Scientist: A tryptophan stands out in this target site. It lies on a helix, with greasy neighbours such as isoleucine and leucine on one side of the site and acidic loops on the other. The target is a DUF1877 domain-containing protein from Bacteroidota, and the binder is a nanobody. Numbering runs straight along each chain.

Target sequence: MGMVGNYLRVSKSDLEEYLADSSKLEDRVYNEETDSDDNLVYIDKSWEGIFFLLTGTGIGNSVKATAPLRWILIAPQEIDPDQDLGYGPACYTSIEQTKEIHNALNKITLDELKNRYNSEAMMELSVYPEIWNDLDALEYLLDNYIVLKEFYEKAALENQAVIIFLN

Starting nanobody: EVKLVESGGGLVQPGGSLRLSCAASGSLRSLLFVGWYRQTPGKQRDLVADIWGDDNTNYGDSVKGRFTISRDNTKNTVYLQMNSLKPEDTAVYYCYGLTLVGEIYWGQGTQVTVSS

The predicted pose of the binder on its target:
Amino acid sequence: MGMVGNYLRVSKSDLEEYLADSSKLEDRVYNEETDSDDNLVYIDKSWEGIFFLLTGTGIGNSVKATAPLRWILIAPQEIDPDQDLGYGPACYTSIEQTKEIHNALNKITLDELKNRYNSEAMMELSVYPEIWNDLDALEYLLDNYIVLKEFYEKAALENQAVIIFLN
Amino acid sequence: EVKLVESGGGLVQPGGSLRLSCAASGSLRSLLFVGWYRQTPGKQRDLVADIWGDDNTNYGDSVKGRFTISRDNTKNTVYLQMNSLKPEDTAVYYCYGLTLVGEIYWGQGTQVTVSS
């Protein structure tokens, strides 16, 4: 119950393969071995909360969010607009866009993100899944952010693209 | 590509009801959420209600308890049931949706007028 954020780091050749035949992406992320795939991480329902901390807005106003931080969730291209991986198509960032995200994340300290947290604003904007009055909500966001930041560091260092989808 | 088309607006007396429909030409499942915003002249658009892919719903404070959003995937349509209407609900109501690549879809709007 709910929409889980999925992030998959892939080689250029794998990305090209999925762009040519999106069923291979579906086979990659929906098989019995996905739990052991080090290239696939989950950030649970934290995806819009993290988007808010990084960009200052919810996805309903995502046009006001600037790249490269906008691309942490609202990436500029889709794998296959007709594919449904759970809650719609996957989007992706190229190798160079992924490096831009990594570089931008490195400029932001965890203390700066803590200072951006604003439960009243996030509830007013209906930031998914509207848990921002809960006492542990900030810690929940930061724990998932650390997973995601480390993920982008690995993807950038290994010259990988990133595929994003909700399921 | 998705196209959103609203219907169901009109003139109604205070205390009355209306049901708005938002029909999609593409699959609703490609949208992170579908919702309704309303705009009165000279003011910004306000969130009325939205429904997300997992059927989670949100409502603006001024409409909670009076309005209900729902989705019928077989008809590829989102509904807004508006009960206990007040003069301050008078506005143009817009259907709105967003994809994971940031594509934004707005309907053309439907007028709701609540007047005695």

That tryptophan is the target's Trp47. What should I keep in mind as we discuss the mutations?

Colleague: Every structure and every outcome here is a model's prediction, so an experiment could disagree about binding. Each round changes the best design so far, which I'll call the template.

Scientist: The first round makes three mutations: Gly53 to Arg and Asp54 to Phe in CDR2, and Tyr96 to Asp in CDR3. How does it do?

Colleague: It is predicted to bind far worse, so the template stays. In the template, Asp54 packs against the target's Gly2, Met3, Tyr87 and Tyr128 and hydrogen-bonds to Tyr128. Gly53 only grazes Met3 and Tyr87, while the Tyr96 side chain hydrogen-bonds to the backbone of Gly60. The model finds no reliable placement for the mutant, so its new contacts can't be read. One likely factor is that phenylalanine cannot replace aspartate's hydrogen bond, but the three changes can't be separated.

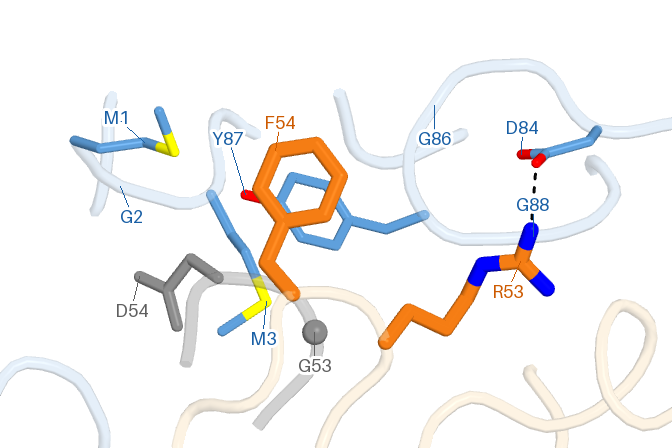
Asp54 to Phe and Gly53 to Arg near the target's Asp84, Gly86 and Tyr87, with the old side chains gray, the new ones orange and the target's residues blue. Here and below, any dashes link polar atoms that lie close in one sampled model; some don't hold up in repeat predictions, and the text doesn't count them.

Scientist: Now Tyr96 to Glu alone, in CDR3?

Colleague: This mutation is predicted to improve binding, and Glu96 joins the template. The contacts don't explain it well. Tyr96 had its hydrogen bond to the Gly60 backbone, whereas Glu96 merely brushes Gly60. Elsewhere, the binder's Asn58 gains a hydrogen bond to the target's Glu130, and the binder's Glu103 no longer sits close to the target's Glu78, which carries the same charge. Easing that repulsion may help.

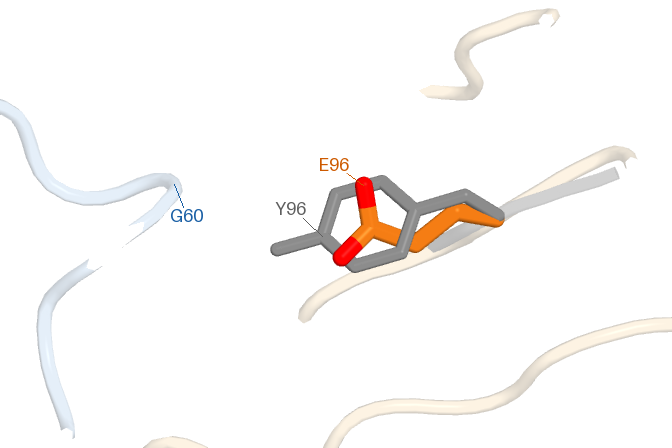
Tyr96 to Glu beside the target's Gly60.

Scientist: Next is Leu100 to Phe, also in CDR3. Does it help?

Colleague: No, it is predicted to impair binding severely, and Leu100 stays. Leucine packs against the target's Leu73 and Cys91; phenylalanine leaves both and rests on Pro89. The binder's Phe33 also loses its packing on Ile59, though Asn56 now packs on Tyr128. The bulkier ring probably doesn't fit where leucine sat, at least in this template.

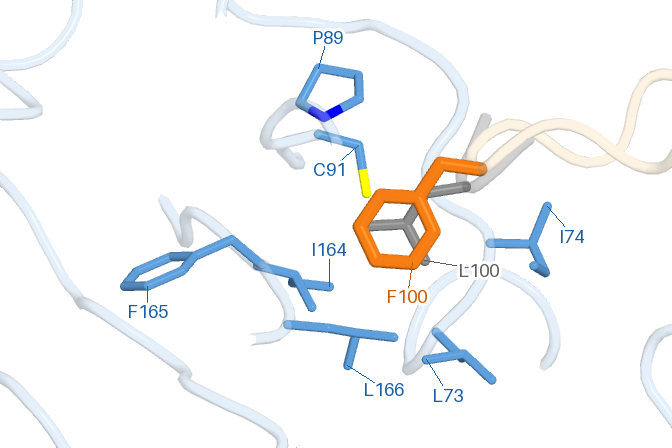
Leu100 to Phe near the target's Leu73, Pro89, Cys91 and Leu166.

Scientist: What about Asn58 to Asp, in CDR2?

Colleague: Binding is predicted to be about the same, so Asn58 stays. Asparagine packs on the target's Ser126 and Glu130 and hydrogen-bonds to Glu130. Aspartate hydrogen-bonds to Ser126 instead, but its negative charge now sits near Glu130's. A new favourable contact and a new repulsion may roughly cancel.

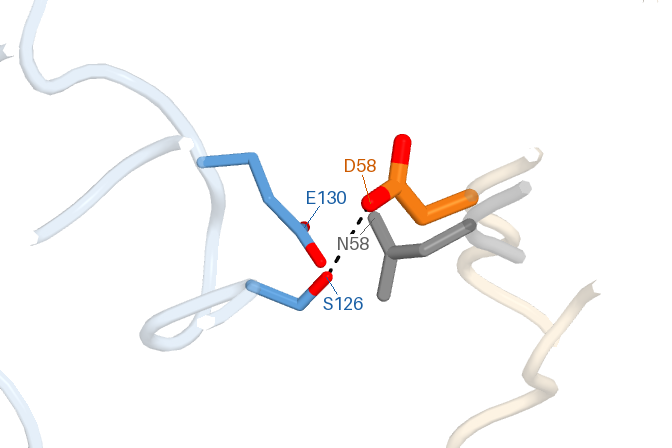
Asn58 to Asp beside the target's Ser126 and Glu130.

Scientist: Then three CDR3 mutations together: Leu98 to Met, Leu100 to Tyr and Val101 to Tyr.

Colleague: The trio is predicted to bind far worse and is dropped. In the template, Leu98 packs on the target's Ile59, Leu100 on Leu73 and Cys91, and Val101 on Gln77 and Glu78. The mutant has no dependable predicted pose, so nothing shows which change does the damage.

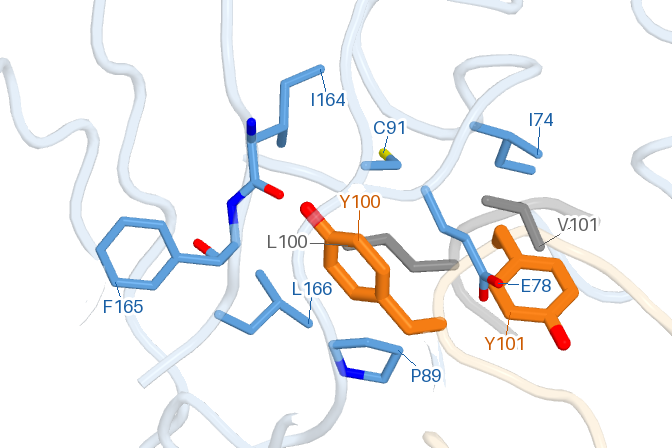
Leu100 to Tyr and Val101 to Tyr near the target's Glu78, Pro89, Cys91 and Leu166.

Scientist: Here's a mix from two loops: Leu32 to Arg in CDR1, with Asn56 to Thr and Asn58 to Leu in CDR2.

Colleague: That one, too, is predicted to impair binding by a wide margin, and the template is unchanged. Leu32 lightly touches the target's Met3, Ile59 and Leu166; Arg32 packs on Trp47 and Ile59. Thr56 keeps only a faint touch on Tyr128. Leu58 still packs on Glu130 but loses the hydrogen bond, since its side chain has no polar group to make one. That may contribute, as may the loss of Arg29's hydrogen bond to the Gly86 backbone.

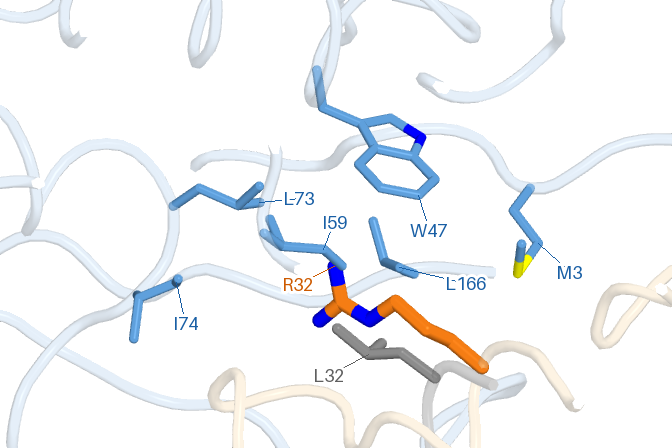
Leu32 to Arg near the target's Met3, Trp47, Ile59 and Leu166.

Scientist: And Trp52 to Phe with Asp54 to Val, both in CDR2, plus Glu96 to Gln in CDR3?

Colleague: It is predicted to bind much worse than the template. Trp52 had packed on the target's Met3, Trp47, Ile59 and Tyr128, and Asp54 had kept its packing and its hydrogen bond to Tyr128. Glu96 only brushed Gly60. The model can't place this mutant with confidence. Valine's inability to hydrogen-bond to Tyr128 is a plausible part of the loss, though not an isolated one.

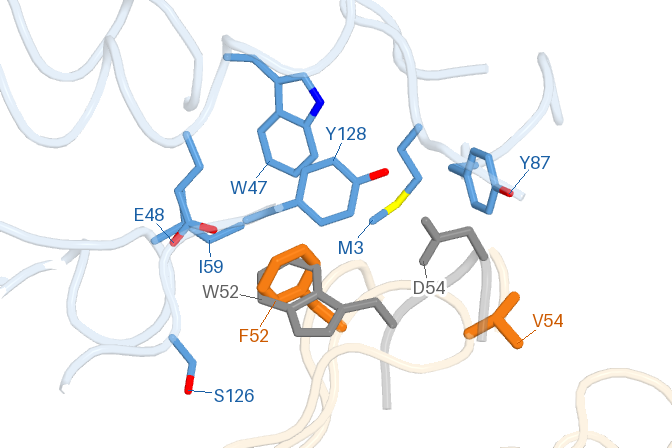
Trp52 to Phe and Asp54 to Val near the target's Met3, Trp47, Ile59 and Tyr128.

Scientist: Leu32 comes up again, this time alone: Leu32 to Thr.

Colleague: This single mutation is predicted to impair binding greatly, so Leu32 stays. Threonine makes only slight contacts, with the target's Met3, Trp47, Tyr87 and Leu166, and no longer reaches Ile59. Phe33 loses Ile59 as well, and Leu100 trades Cys91 for Leu166. The binder's Asp50 gains a hydrogen bond to Ser126 but comes near the like-charged Glu130. Threonine is smaller and more polar, so it probably suits this greasy patch less well.

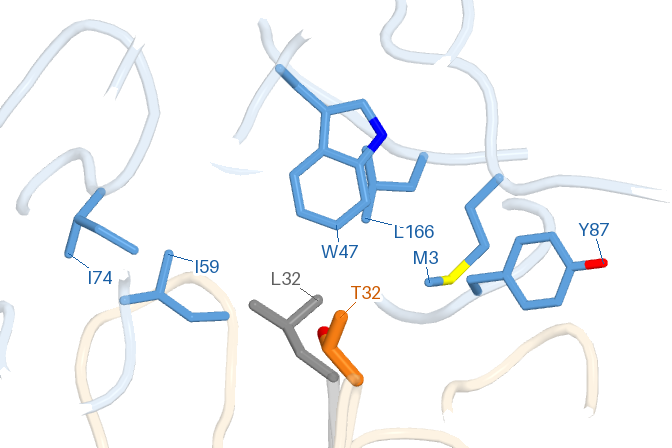
Leu32 to Thr near the target's Met3, Trp47, Ile59 and Leu166.

Scientist: Leu100 to Tyr has only been seen in company. What does it do alone?

Colleague: Alone, it is still predicted to bind far worse. Leu100's packing on the target's Leu73 and Cys91 is the contact at stake, and no trustworthy pose replaces it. Tyrosine's polar hydroxyl may be unwelcome in such greasy surroundings. The same change could account for much of the earlier CDR3 trio's failure, though that isn't proven.

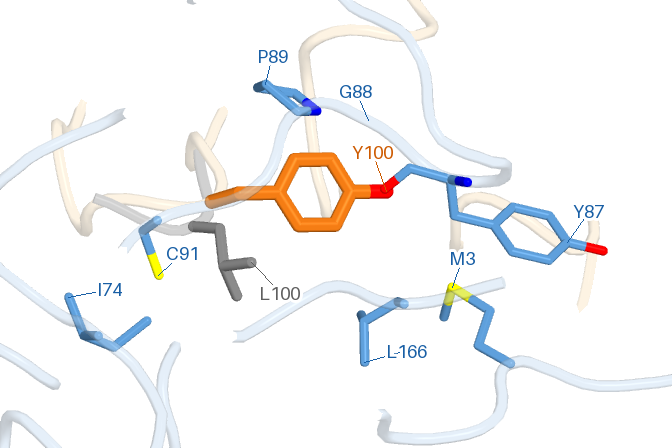
Leu100 to Tyr near the target's Gly88, Pro89, Cys91 and Leu166.

Scientist: The following round pairs Arg29 to Trp in CDR1 with Asp54 to Gly in CDR2.

Colleague: The pair is predicted to impair binding heavily and goes no further. Arg29 forms a salt bridge, a contact between opposite charges, with the target's Asp84. Its side chain also hydrogen-bonds to the Gly86 backbone, and its own backbone bonds to that of Gly88. Asp54 still has its contacts around Tyr128. The mutant's pose is too uncertain to read. Glycine has no side chain with which to replace aspartate's contacts, which may be part of the problem.

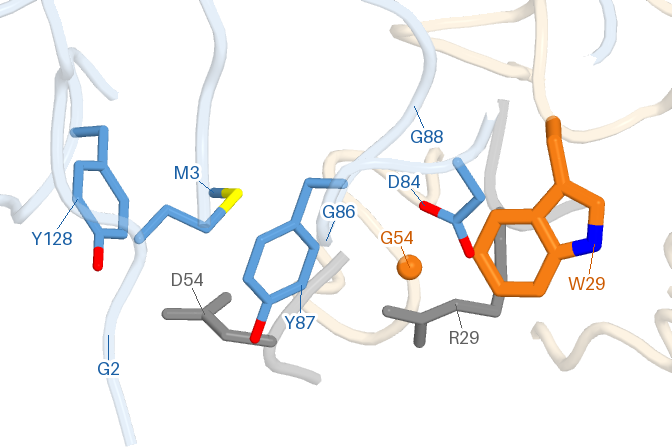
Arg29 to Trp and Asp54 to Gly near the target's Asp84, Gly86, Tyr87 and Tyr128.

Scientist: Three neighbours in CDR3 change next: Leu100 to Ile, Val101 to Ile and Gly102 to Ser.

Colleague: They are predicted to bind worse, though not drastically so, and none is kept. Ile100 swaps the target's Leu73 and Cys91 for Leu166, and Ile101 keeps Glu78 but loses Gln77. Ser102 gains hydrogen bonds to Ser62 and to the Ile59 backbone, and packs on Ile74. Meanwhile Phe33 loses Ile59 and Asp54 loses Tyr87. The new polar contacts perhaps don't repay the lost packing.

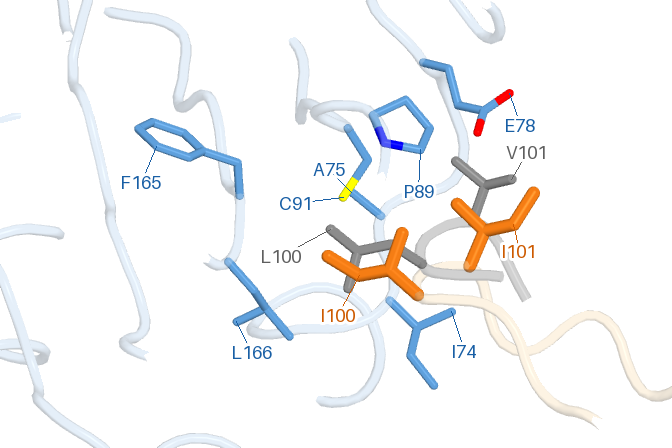
Leu100 to Ile and Val101 to Ile near the target's Ala75, Glu78, Cys91 and Leu166.

Scientist: How about Asp54 to Asn in CDR2 with Leu98 to Ile in CDR3? Both look like small changes.

Colleague: Small on paper, yet the pair is predicted to bind far worse. Asp54's packing and hydrogen bond to the target's Tyr128 are at stake, as is Leu98's packing on Ile59. Without a confident pose, the contacts can't say which change matters or why.

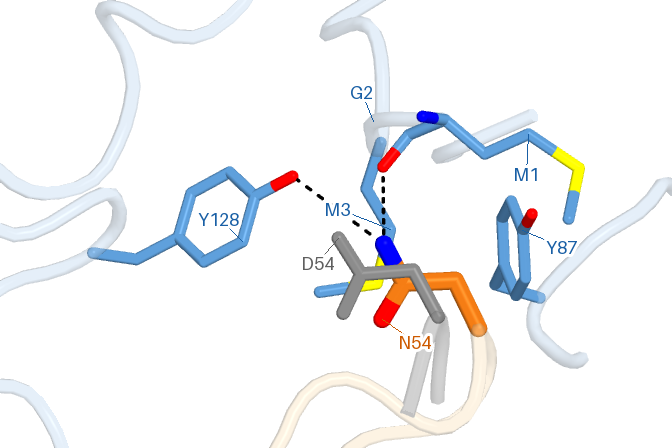
Asp54 to Asn near the target's Gly2, Met3, Tyr87 and Tyr128.

Scientist: Next come Arg29 to Asn in CDR1, and Asn56 to Met and Thr57 to Asn in CDR2.

Colleague: Again binding is predicted to be impaired by a large margin, and the template holds. Asn29 still packs on the target's Asp84 but loses the salt bridge and the bond to the Gly86 backbone. Met56 makes only light contacts, and Asn57 none that last. Unmutated residues suffer too: Phe33 loses Ile59, Trp52 loses Tyr128 and Asp54 loses Gly2. That wider loss of packing may matter more than any single swap.

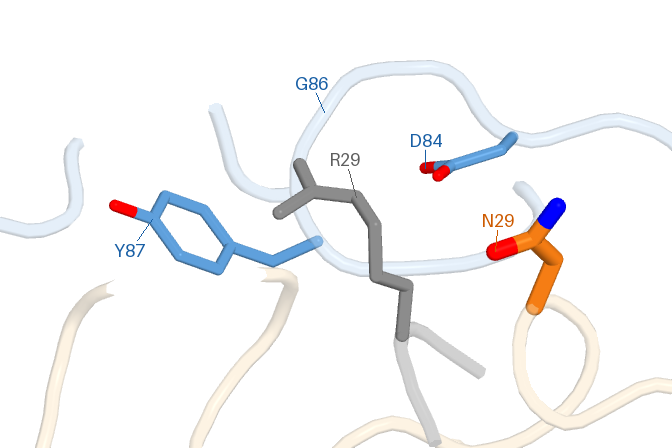
Arg29 to Asn near the target's Asp84, Gly86 and Tyr87.

Scientist: Now Ser30 to Arg in CDR1, together with Trp52 to Leu in CDR2.

Colleague: The pair is predicted to improve binding, so Arg30 and Leu52 join Glu96 in the template. Ser30 barely met the target's Gly88 and Pro89, whereas Arg30 packs on Pro81 and Pro89. Leu52 keeps Met3 and Tyr128 but gives up Trp47 and Ile59. Arginine's greater length probably helps it reach those prolines, but the two mutations share the credit.

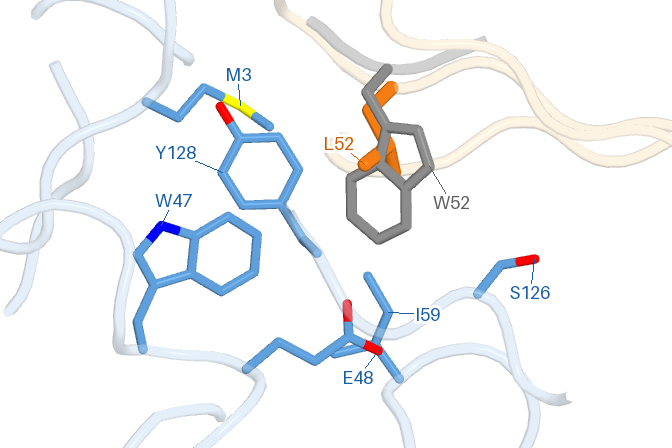
Trp52 to Leu near the target's Met3, Trp47, Ile59 and Tyr128.

Scientist: On that template, the next round combines Phe33 to Leu in CDR1, Asn56 to Ala in CDR2 and Leu100 to Phe in CDR3.

Colleague: It is predicted to bind better, and all three are carried forward. Leu33 keeps its packing on the target's Ile59 but loses Gly60. Ala56 still packs on Tyr128 without Asn56's hydrogen bond to Glu130. Phe100 gives up Leu73 and Cys91 for Gly88, Pro89 and Leu166. Alone on an earlier template, Phe100 packed only on Pro89 and did badly. Its broader packing here may be what differs, though no round isolates it.

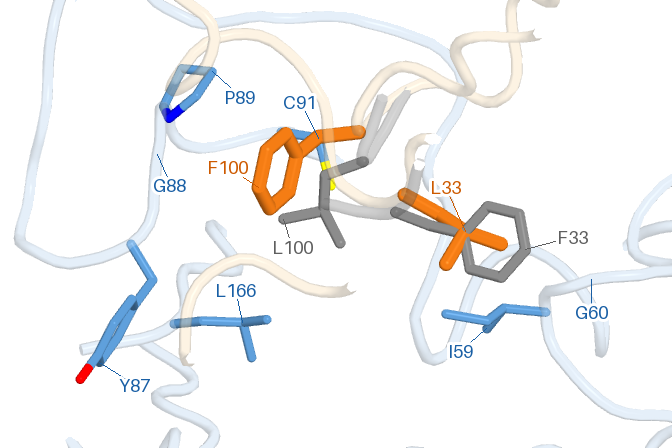
Leu100 to Phe and Phe33 to Leu near the target's Ile59, Gly88, Pro89 and Leu166.

Scientist: What happens with Val101 to Tyr and Gly102 to Glu, both in CDR3?

Colleague: They are predicted to impair binding badly, and both are dropped. Val101 packs on the target's Ala75, Pro76, Gln77 and Glu78; Tyr101 keeps only the last two, adding a hydrogen bond to Glu78. Gly102 hardly meets Arg70 and Ile74, whereas Glu102 forms a salt bridge with Arg70 and a hydrogen bond to Trp71. On contacts alone this looks richer, so they don't explain the result.

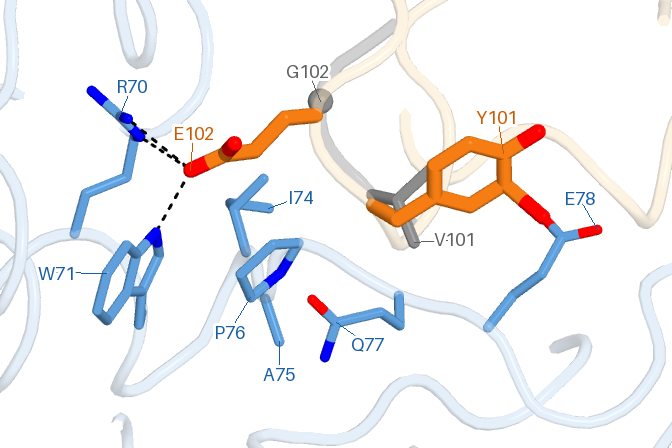
Val101 to Tyr and Gly102 to Glu near the target's Arg70, Trp71, Ala75 and Glu78.

Scientist: And Arg29 to Glu alone, which reverses the charge in CDR1?

Colleague: Surprisingly, it is predicted to bind about as well as the template, and Arg29 stays. The salt bridge with the target's Asp84 and the bond to the Gly86 backbone both vanish, leaving Glu29 near a like charge. The contacts suggest a loss that the prediction doesn't show, so this salt bridge may count for less than it appears to.

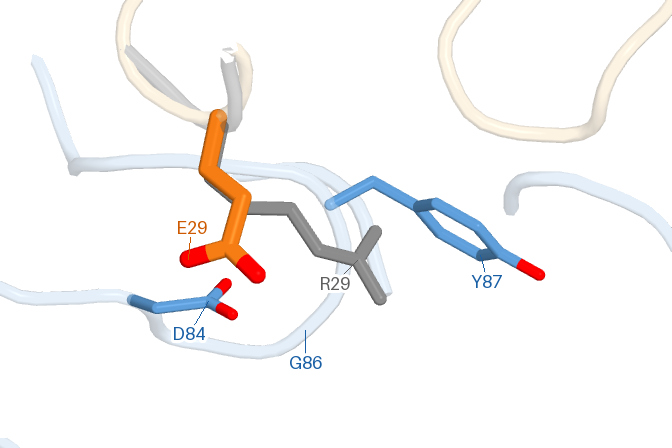
Arg29 to Glu near the target's Asp84, Gly86 and Tyr87.

Scientist: Then Asn58 to Tyr in CDR2, with Gly102 to Glu in CDR3.

Colleague: This pair is predicted to bind worse, and the template stands. Tyr58 still packs on the target's Ser126 but loses Asn58's hydrogen bond to it. Glu102 again pairs with Arg70 and bonds to Trp71. The lost hydrogen bond may contribute, while Glu102's new contacts evidently don't rescue the pair.

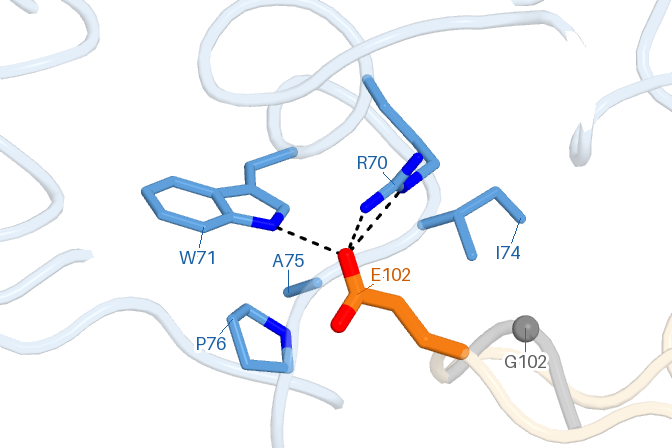
Gly102 to Glu near the target's Arg70, Trp71, Ala75 and Pro76.

Scientist: So which design is the overall best?

Colleague: The template from the Phe33, Asn56 and Leu100 round. It carries Arg30, Leu33, Leu52, Ala56, Glu96 and Phe100, and is predicted to bind far better than the starting nanobody.

Best design: EVKLVESGGGLVQPGGSLRLSCAASGSLRRLLLVGWYRQTPGKQRDLVADILGDDATNYGDSVKGRFTISRDNTKNTVYLQMNSLKPEDTAVYYCEGLTFVGEIYWGQGTQVTVSS

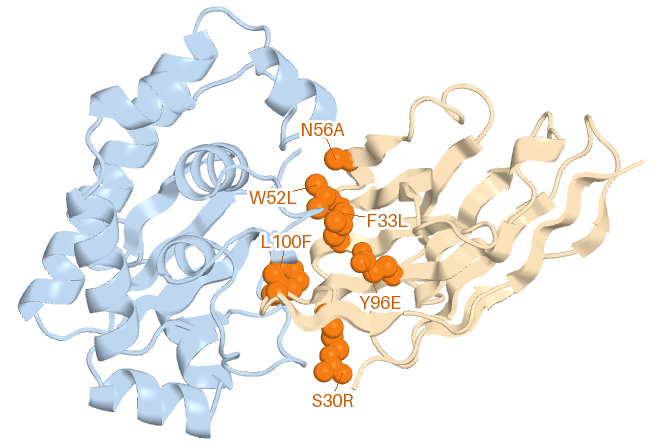
The whole final complex, with the target pale blue, the binder pale orange and the side chains that differ from the start shown as orange spheres.

Scientist: What does this target want from a binder?

Colleague: The predictions favor a greasy core. Binder positions 32, 33 and 98 pack on the target's Ile59, and leucine serves at all three. Threonine at 32 is costly even alone. At 100, the aromatic Phe100 works alongside the later mutations, packing on Gly88, Pro89 and Leu166, but not alone in the earlier template; tyrosine there fails by itself.

In CDR2, they favor keeping Asp54, which packs on Met3 and Tyr87 and hydrogen-bonds to Tyr128. Every round that replaces it does far worse, though always with other mutations present. Leu52 and Ala56 suffice beside Tyr128, and a small polar residue suits position 58, next to Ser126.

Scientist: And the edges of the interface?

Colleague: Arg30 reaches Pro81, and Glu96 is predicted to beat Tyr96, for reasons the contacts leave open. Arg29 looks replaceable, at least by glutamate. Val101 packs well along Ala75 to Glu78, and tyrosine there appears only in failing combinations. I'd also avoid glutamate at 102: both rounds containing it lose despite its salt bridge, although neither tests it alone. More contacts don't always mean better predicted binding.